# Nanobody design against a DUF982 domain-containing protein

The starting design was a 124-residue nanobody (VHH) with no reliably predicted position on its target, a DUF982 domain-containing protein. All structures and binding effects described here were computed, not measured in a laboratory.

Target sequence: MNTPWTKPVVISIGDPPVETAIETTQGAAWAMIEDWPVEDGTALDRALTVCAAVDAGKSKPEDARKAFVEAAKEAHILVRA

Starting nanobody: QVQLQESGGGLVQAGGSLRLSCTTSGRTFELYIMSWFRQAPGEEREFVGAISRNGRIAYYADSVKGRFTISRDNAKNTFYLQMNSLKTEDTAVYYCAAIDKESRSYSLLPPDYWGQGTQVTVSS

Modelled complex:
């Protein structure tokens, strides 16, 4: 099941940009596929892959959080982690 | 409330290609994040990939990345899975699934609606 991360990741997304707290692997995946400011990137691709692995029970939610932080850095939208 | 129908399954040799289609009934197809899942005999259902509502971004399970491509055509209410370089391990029933964004904030699982499934068998 989609367990909340112990520490949220805050990103700035949308038009206009709004600070948004992401607390789960599923939330991160949705933000990356629906509201991401860029359509490609090495960190974006890895984060989506790790999110899928967590959904499949093959990785821990914290692994997705770490990958998501790197994707947010790559996209220049990380507010706080 | 929405019905999903997969087609295009069948028998294919390893190394071959196959394209699955999923059609929806109704005018609200563009409101759904669409996804593919699969289930091999004796296994739990496995995420394959998903695509955004506008079709711009897709993401994939590690096991199929680089070999499978997801796309959608909102004008035709159709969602696709192109499977290349098929392996015997890809043998499974493939399910189309839909997530209604209007009912959720940043949640992809579990999907709200499921198709009946289509069998893909990859022979060596």
């Amino acid at each position: 099941m989609n367990t909340p991360w112990t520490k949220p990741v805050v990103i700035s997304i949308g038009d206009p940009p709004v600070e948004t707290a992401i607390e789960t692997t599923q939330g991160a995946a949705w933000a990356m596929i629906e509201d991401w400011p860029v359509e490609d990137g090495t960190a974006l691709d890895r984060a989506l892959t790790v999110c899928a692995a967590v959904d499949a029970g093959k990785s821990k939610p914290e692994d997705a959080r770490k990958a998501f932080v790197e994707a947010a850095k790559e996209a220049h939208i990380l507010v706080r982690a | 409330q929405v019905q999903l129908q997969e087609s295009g399954g069948g028998l294919v040799q390893a190394g071959g290609s196959l394209r699955l289609s999923c059609t929806t009934s109704g005018r609200t197809f563009e409101l759904y994040i669409m996804s593919w899942f699969r289930q091999a005999p004796g296994e739990e259902r496995e995420f394959v990939g998903a695509i955004s509502r506008n079709g711009r971004i897709a993401y994939y399970a590690d096991s199929v990345k680089g070999r499978f491509t997801i796309s959608r055509d909102n004008a035709k209410n159709t969602f696709y899975l192109q499977m290349n370089s098929l392996k015997t391990e890809d043998t499974a029933v493939y399910y189309c699934a839909a997530i209604d964004k209007e009912s959720r904030s940043y949640s992809l699982l579990p999907p709200d609606y499921w198709g009946q499934g289509t069998q893909v068998t990859v022979s060596s």

Residues are numbered sequentially along each chain, not by an antibody scheme.

## 1. I51L+L109Y

I51L+L109Y, in CDR2 and CDR3 respectively, was predicted to improve binding over the start and became the current lead. The nanobody now had a defined pose, in which Y109 grazed target Q26 and L51 made no consistent contact. Such sparse contacts did not explain the gain or show which mutation mattered.

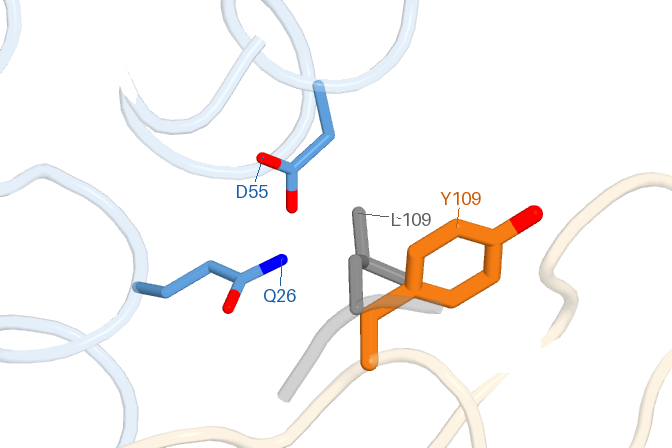
L109Y with target Q26 and D55; close-ups show the old side chain in gray, the new one in orange and target residues in blue. Throughout, dashed lines are the polar contacts of just the one model drawn; the text counts only contacts that most of the models share.

## 2. S52V+I57L

The CDR2 pair S52V+I57L was predicted to impair binding severely. In the current lead, S52 lightly touched target I33 and E34, while I57 rested against target M32 and I33. The variant could not be placed reliably. A bulkier residue at 52 or different branching at 57 may have fitted this helix poorly.

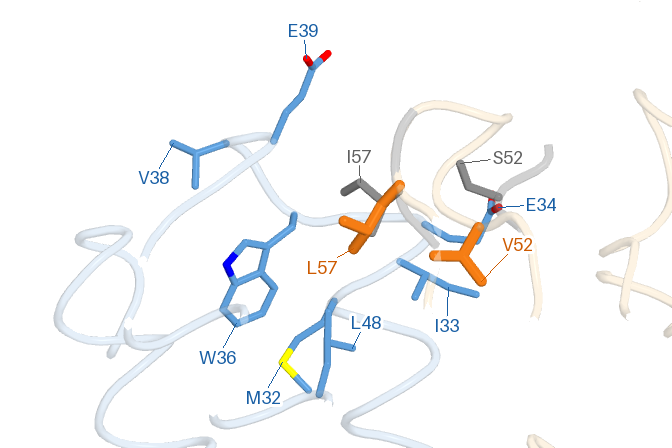
S52V+I57L overlaid on the earlier pose, with target residues including M32, I33 and E34.

## 3. I57W+K101N

Predicted binding was impaired by I57W+K101N. Beforehand, I57 lay against target M32 and I33, and K101 in CDR3 against target W30; afterwards, the pose was uncertain. Tryptophan may have been too large for its site, or asparagine too short to replace lysine along the target's indole ring.

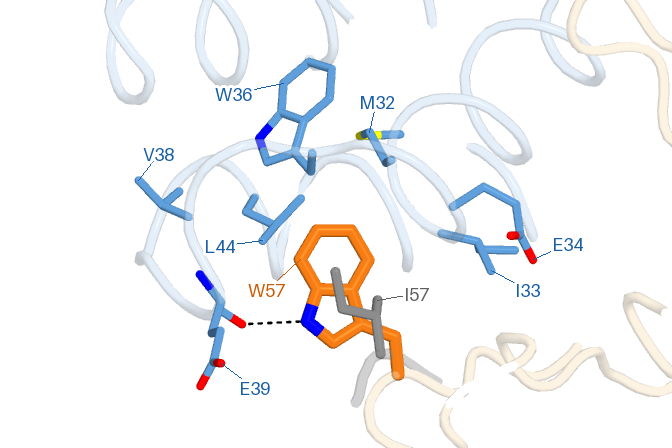
I57W among target residues including M32, I33, E39 and L44.

## 4. R56K+S107N

R56K+S107N was predicted to improve binding greatly and was carried forward. In CDR2, lysine preserved arginine's packing and salt bridge with target E39. In CDR3, a hydrogen bond from S107 to target Q26 gave way to a glancing contact between N107 and target T24.

Elsewhere, binder Y59 gained target I33, and framework D62 reached target A56 and K58. Binder I57 lost its packing with target M32 and I33, and the R53 backbone lost a hydrogen bond to target E34. The benefit may have come from this reseating, though neither mutation was isolated.

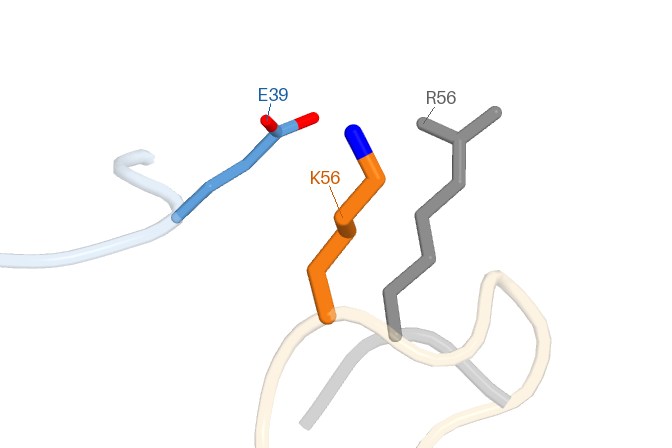
R56K beside target E39.

## 5. K56R+I99Q

A large predicted impairment followed K56R+I99Q. The restored arginine kept the salt bridge to target E39, and Q99 in CDR3 lay against target W30 as isoleucine had. Binder Y109 gained packing with target Q26, while D62 lost target A56. A polar amide was plausibly a poorer partner for the tryptophan ring, but the reversal at 56 could also have contributed.

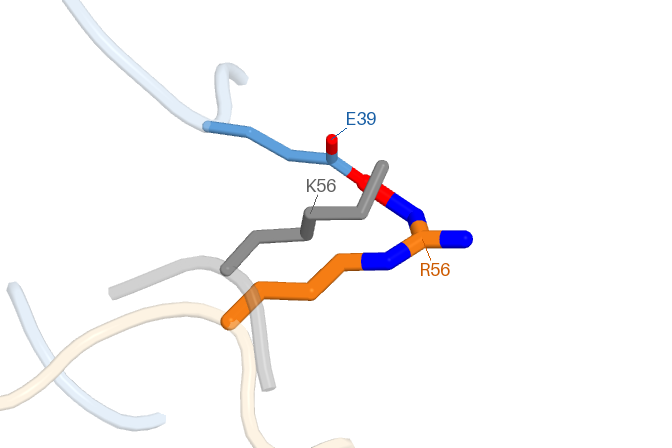
K56R beside target E39.

## 6. L51Y+N107I

L51Y+N107I was expected to impair binding sharply. L51 had only brushed target I33, and N107 target T24, yet the variant had no dependable pose. Those slight contacts did not account for the loss; a larger or more hydrophobic side chain may have disturbed either loop's shape.

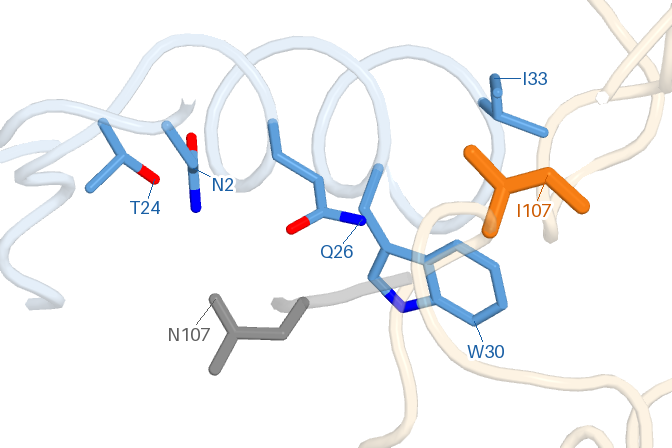
N107I overlaid on the earlier pose, with target residues including T24, Q26 and W30.

## 7. Y59I

On its own, Y59I was predicted to impair binding heavily. This CDR2 tyrosine had covered target A29, I33, L48, C51 and A52, a largely nonpolar helical patch. With isoleucine, no convincing pose emerged. Hydrophobicity alone seemed insufficient, probably because spanning the patch required the reach and flat face of a ring.

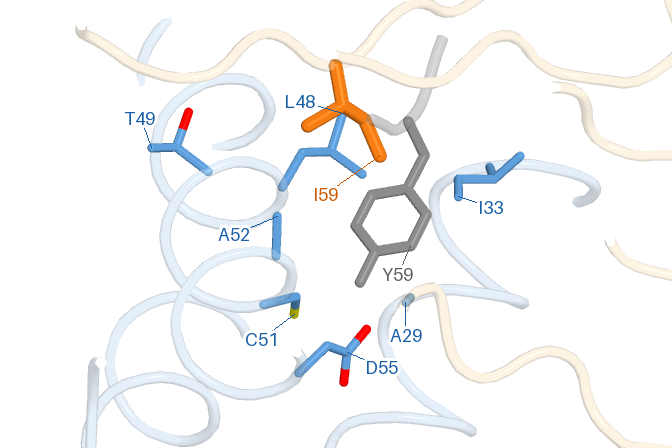
Y59I with target residues including A29, I33, L48, C51 and A52.

## 8. P110D

P110D in CDR3 was predicted to improve binding substantially and joined the current lead. Neither proline nor aspartate made persistent contact with the target. However, binder R53 gained a hydrogen bond to the backbone of target E34, I57 regained target I33, and L108 reached target A29. Binder K101 lost a salt bridge to target D35, and Y106 left target T20 and A31.

The effect therefore appeared indirect. Proline restricts the backbone, and replacing it may have let CDR3 settle differently.

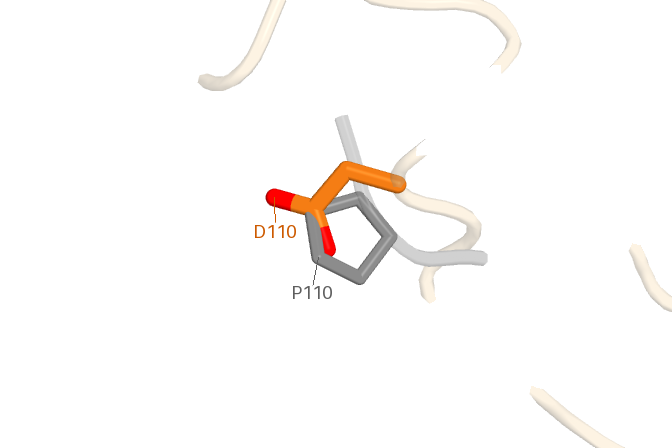
P110D, with no target residue near enough to be drawn.

## 9. N107S+Y109L

Restoring two starting residues with N107S+Y109L strongly impaired predicted binding. N107 had skimmed target Q26 and W30, whereas serine hydrogen-bonded to Q26; either residue at 109 packed against that same glutamine. Meanwhile, binder R53 lost its hydrogen bond to target E34, I57 lost target L44, and D62 lost target A56. The recovered local hydrogen bond apparently could not offset poorer seating elsewhere.

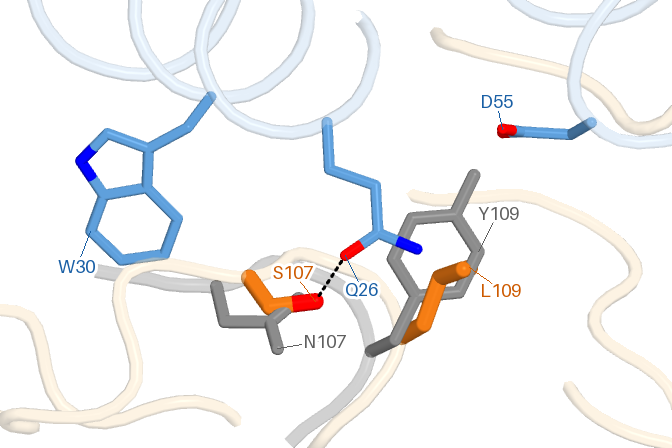
N107S+Y109L with target Q26, W30 and D55.

## 10. Y106G

Y106G left predicted binding essentially unchanged and was not kept. The CDR3 tyrosine had leaned on target W30, which glycine hardly reached. Removing an entire ring at so little cost suggested that this contact was dispensable, perhaps because binder I99 and L108 also covered that tryptophan.

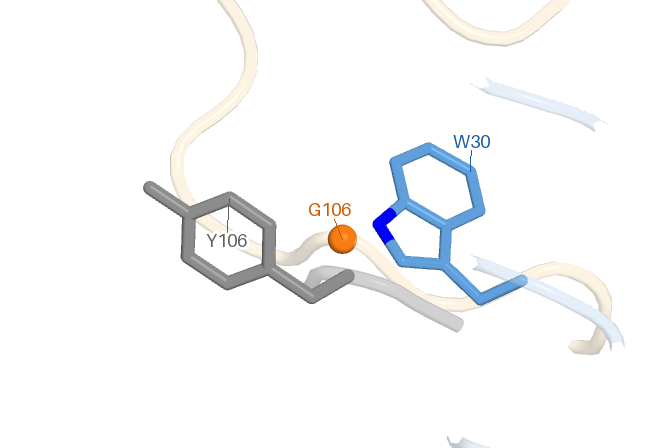
Y106G beside target W30.

## 11. L108W

With L108W, modelled binding was greatly impaired. Like leucine, tryptophan at this CDR3 position contacted target A29, W30 and I33. Binder Y59 gained a hydrogen bond to the backbone of target C51, but R53 lost both its hydrogen bond and its salt bridge to target E34. The larger ring may have shifted the nanobody enough to break that polar attachment.

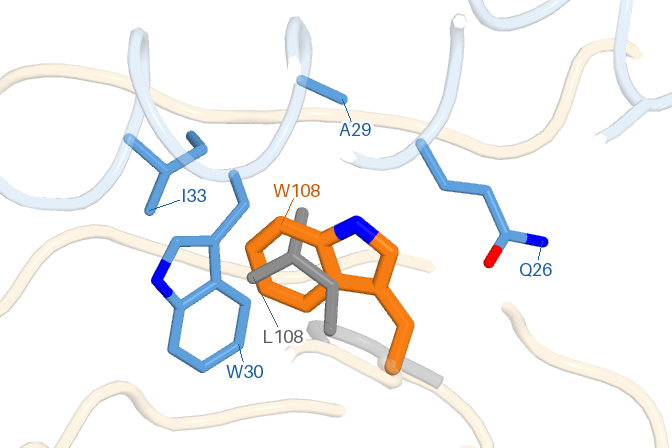
L108W with target Q26, A29, W30 and I33.

## 12. Y106D

Y106D made no appreciable difference to predicted binding, so the current lead stood. Aspartate stayed against target W30, as tyrosine had. Together with the glycine result, this suggested that the position needed neither aromatic character nor bulk.

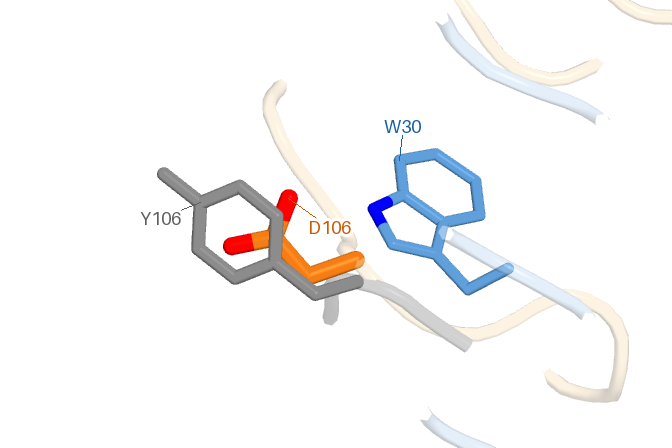
Y106D beside target W30.

## 13. S52G+Y106R

Predicted binding stayed about level with S52G+Y106R, which was not adopted. S52 had packed against target I33, while glycine only grazed target I33 and E34. R106 retained target W30 and added a salt bridge to target D35.

Binder I33 and Y59 both lost packing with target I33, whereas I57 gained target M32. Binder R53 now lay against target E34 and hydrogen-bonded through its own backbone instead of the target's. These changes may have cancelled out, or the new salt bridge may have been worth little.

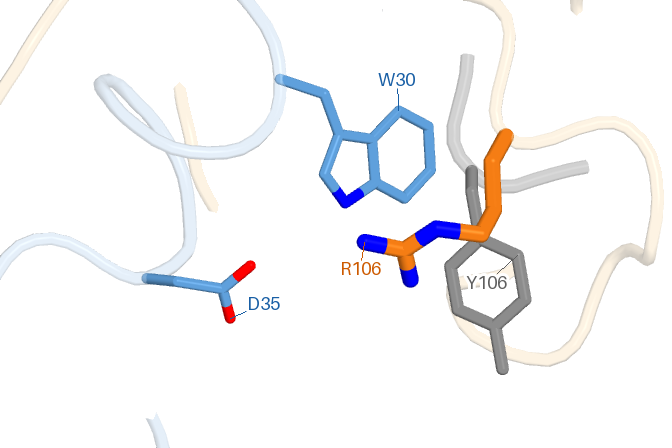
Y106R with target W30 and D35.

## 14. R53N+Y59I

R53N+Y59I, both in CDR2, was predicted to impair binding by a wide margin. Arginine's salt bridge and hydrogen bond to target E34 dwindled to a faint touch from asparagine. I59 kept target L48 and A52 but lost A29, I33, C51 and the hydrogen bond to the A52 backbone. Binder I57 and D62 also lost packing.

New contacts, including a salt bridge from framework K65 to target D45, did not compensate. Since Y59I alone had been damaging in step 7, the cost of R53N remained uncertain.

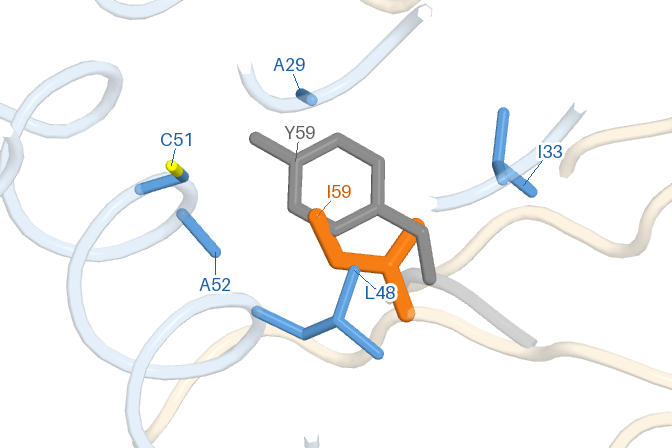
Y59I with target A29, I33, L48, C51 and A52.

## 15. K56A

K56A was predicted to leave binding much the same, and lysine was retained. In the current lead, K56 touched target E39 without the earlier salt bridge, and alanine preserved that contact. A positive charge here therefore seemed unnecessary in this pose.

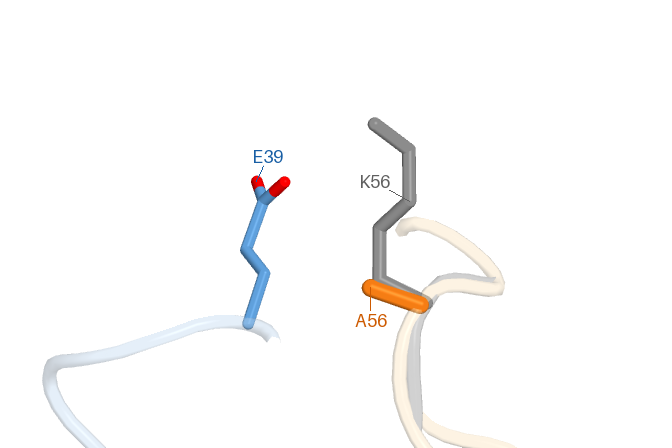
K56A beside target E39.

## 16. I99R

I99R impaired computed binding and was discarded. Isoleucine's packing against target W30 was exchanged for a salt bridge to target E34, which binder R53 already engaged in the current lead. Nonpolar cover for the tryptophan was probably worth more than this charge pair, a reading also consistent with step 5.

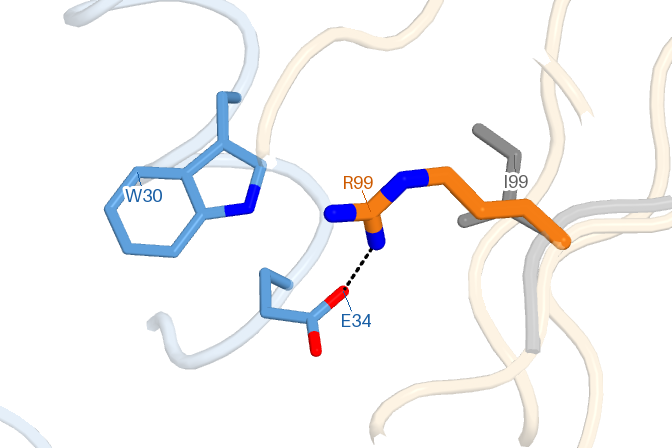
I99R with target W30 and E34.

## The resulting design and what the target favors

The best design was the one from step 8, carrying I51L+R56K+S107N+L109Y+P110D. It was predicted to bind far better than the start, with a confidently modelled interface.

Final nanobody: QVQLQESGGGLVQAGGSLRLSCTTSGRTFELYIMSWFRQAPGEEREFVGALSRNGKIAYYADSVKGRFTISRDNAKNTFYLQMNSLKTEDTAVYYCAAIDKESRSYNLYDPDYWGQGTQVTVSS

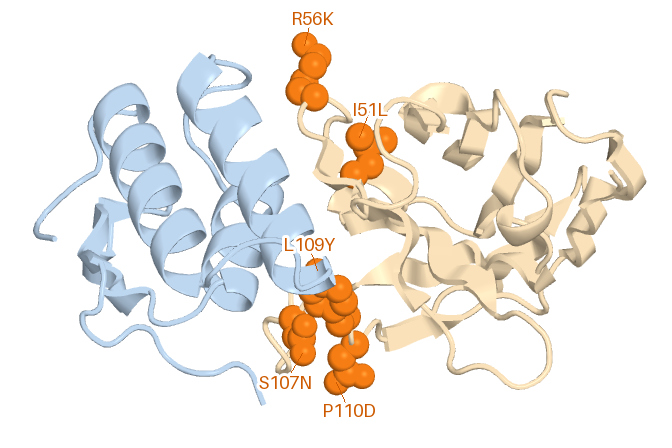
The whole final complex, with the target in pale blue, the binder in pale orange and side chains that differ from the start as orange spheres.

The predictions favored nonpolar cover for the target's helices. Binder Y59 supplied an aromatic ring across target A29, I33, L48, C51 and A52. Medium-sized aliphatic side chains at binder I33 (CDR1), I57, I99 and L108 surrounded target W30 and I33. Around this core, binder R53 paired with target E34 and D62 with target K58, although neither pair was tested in isolation.

In CDR3, the predictions preferred aspartate to proline at 110, despite its lack of steady contact, and N107 with Y109 to the starting pair. Binder position 106 tolerated very different side chains, and 56 accepted alanine.

They argued against replacing the ring at binder position 59 with isoleucine, enlarging 108 to tryptophan, or trading nonpolar packing at 99 for a salt bridge.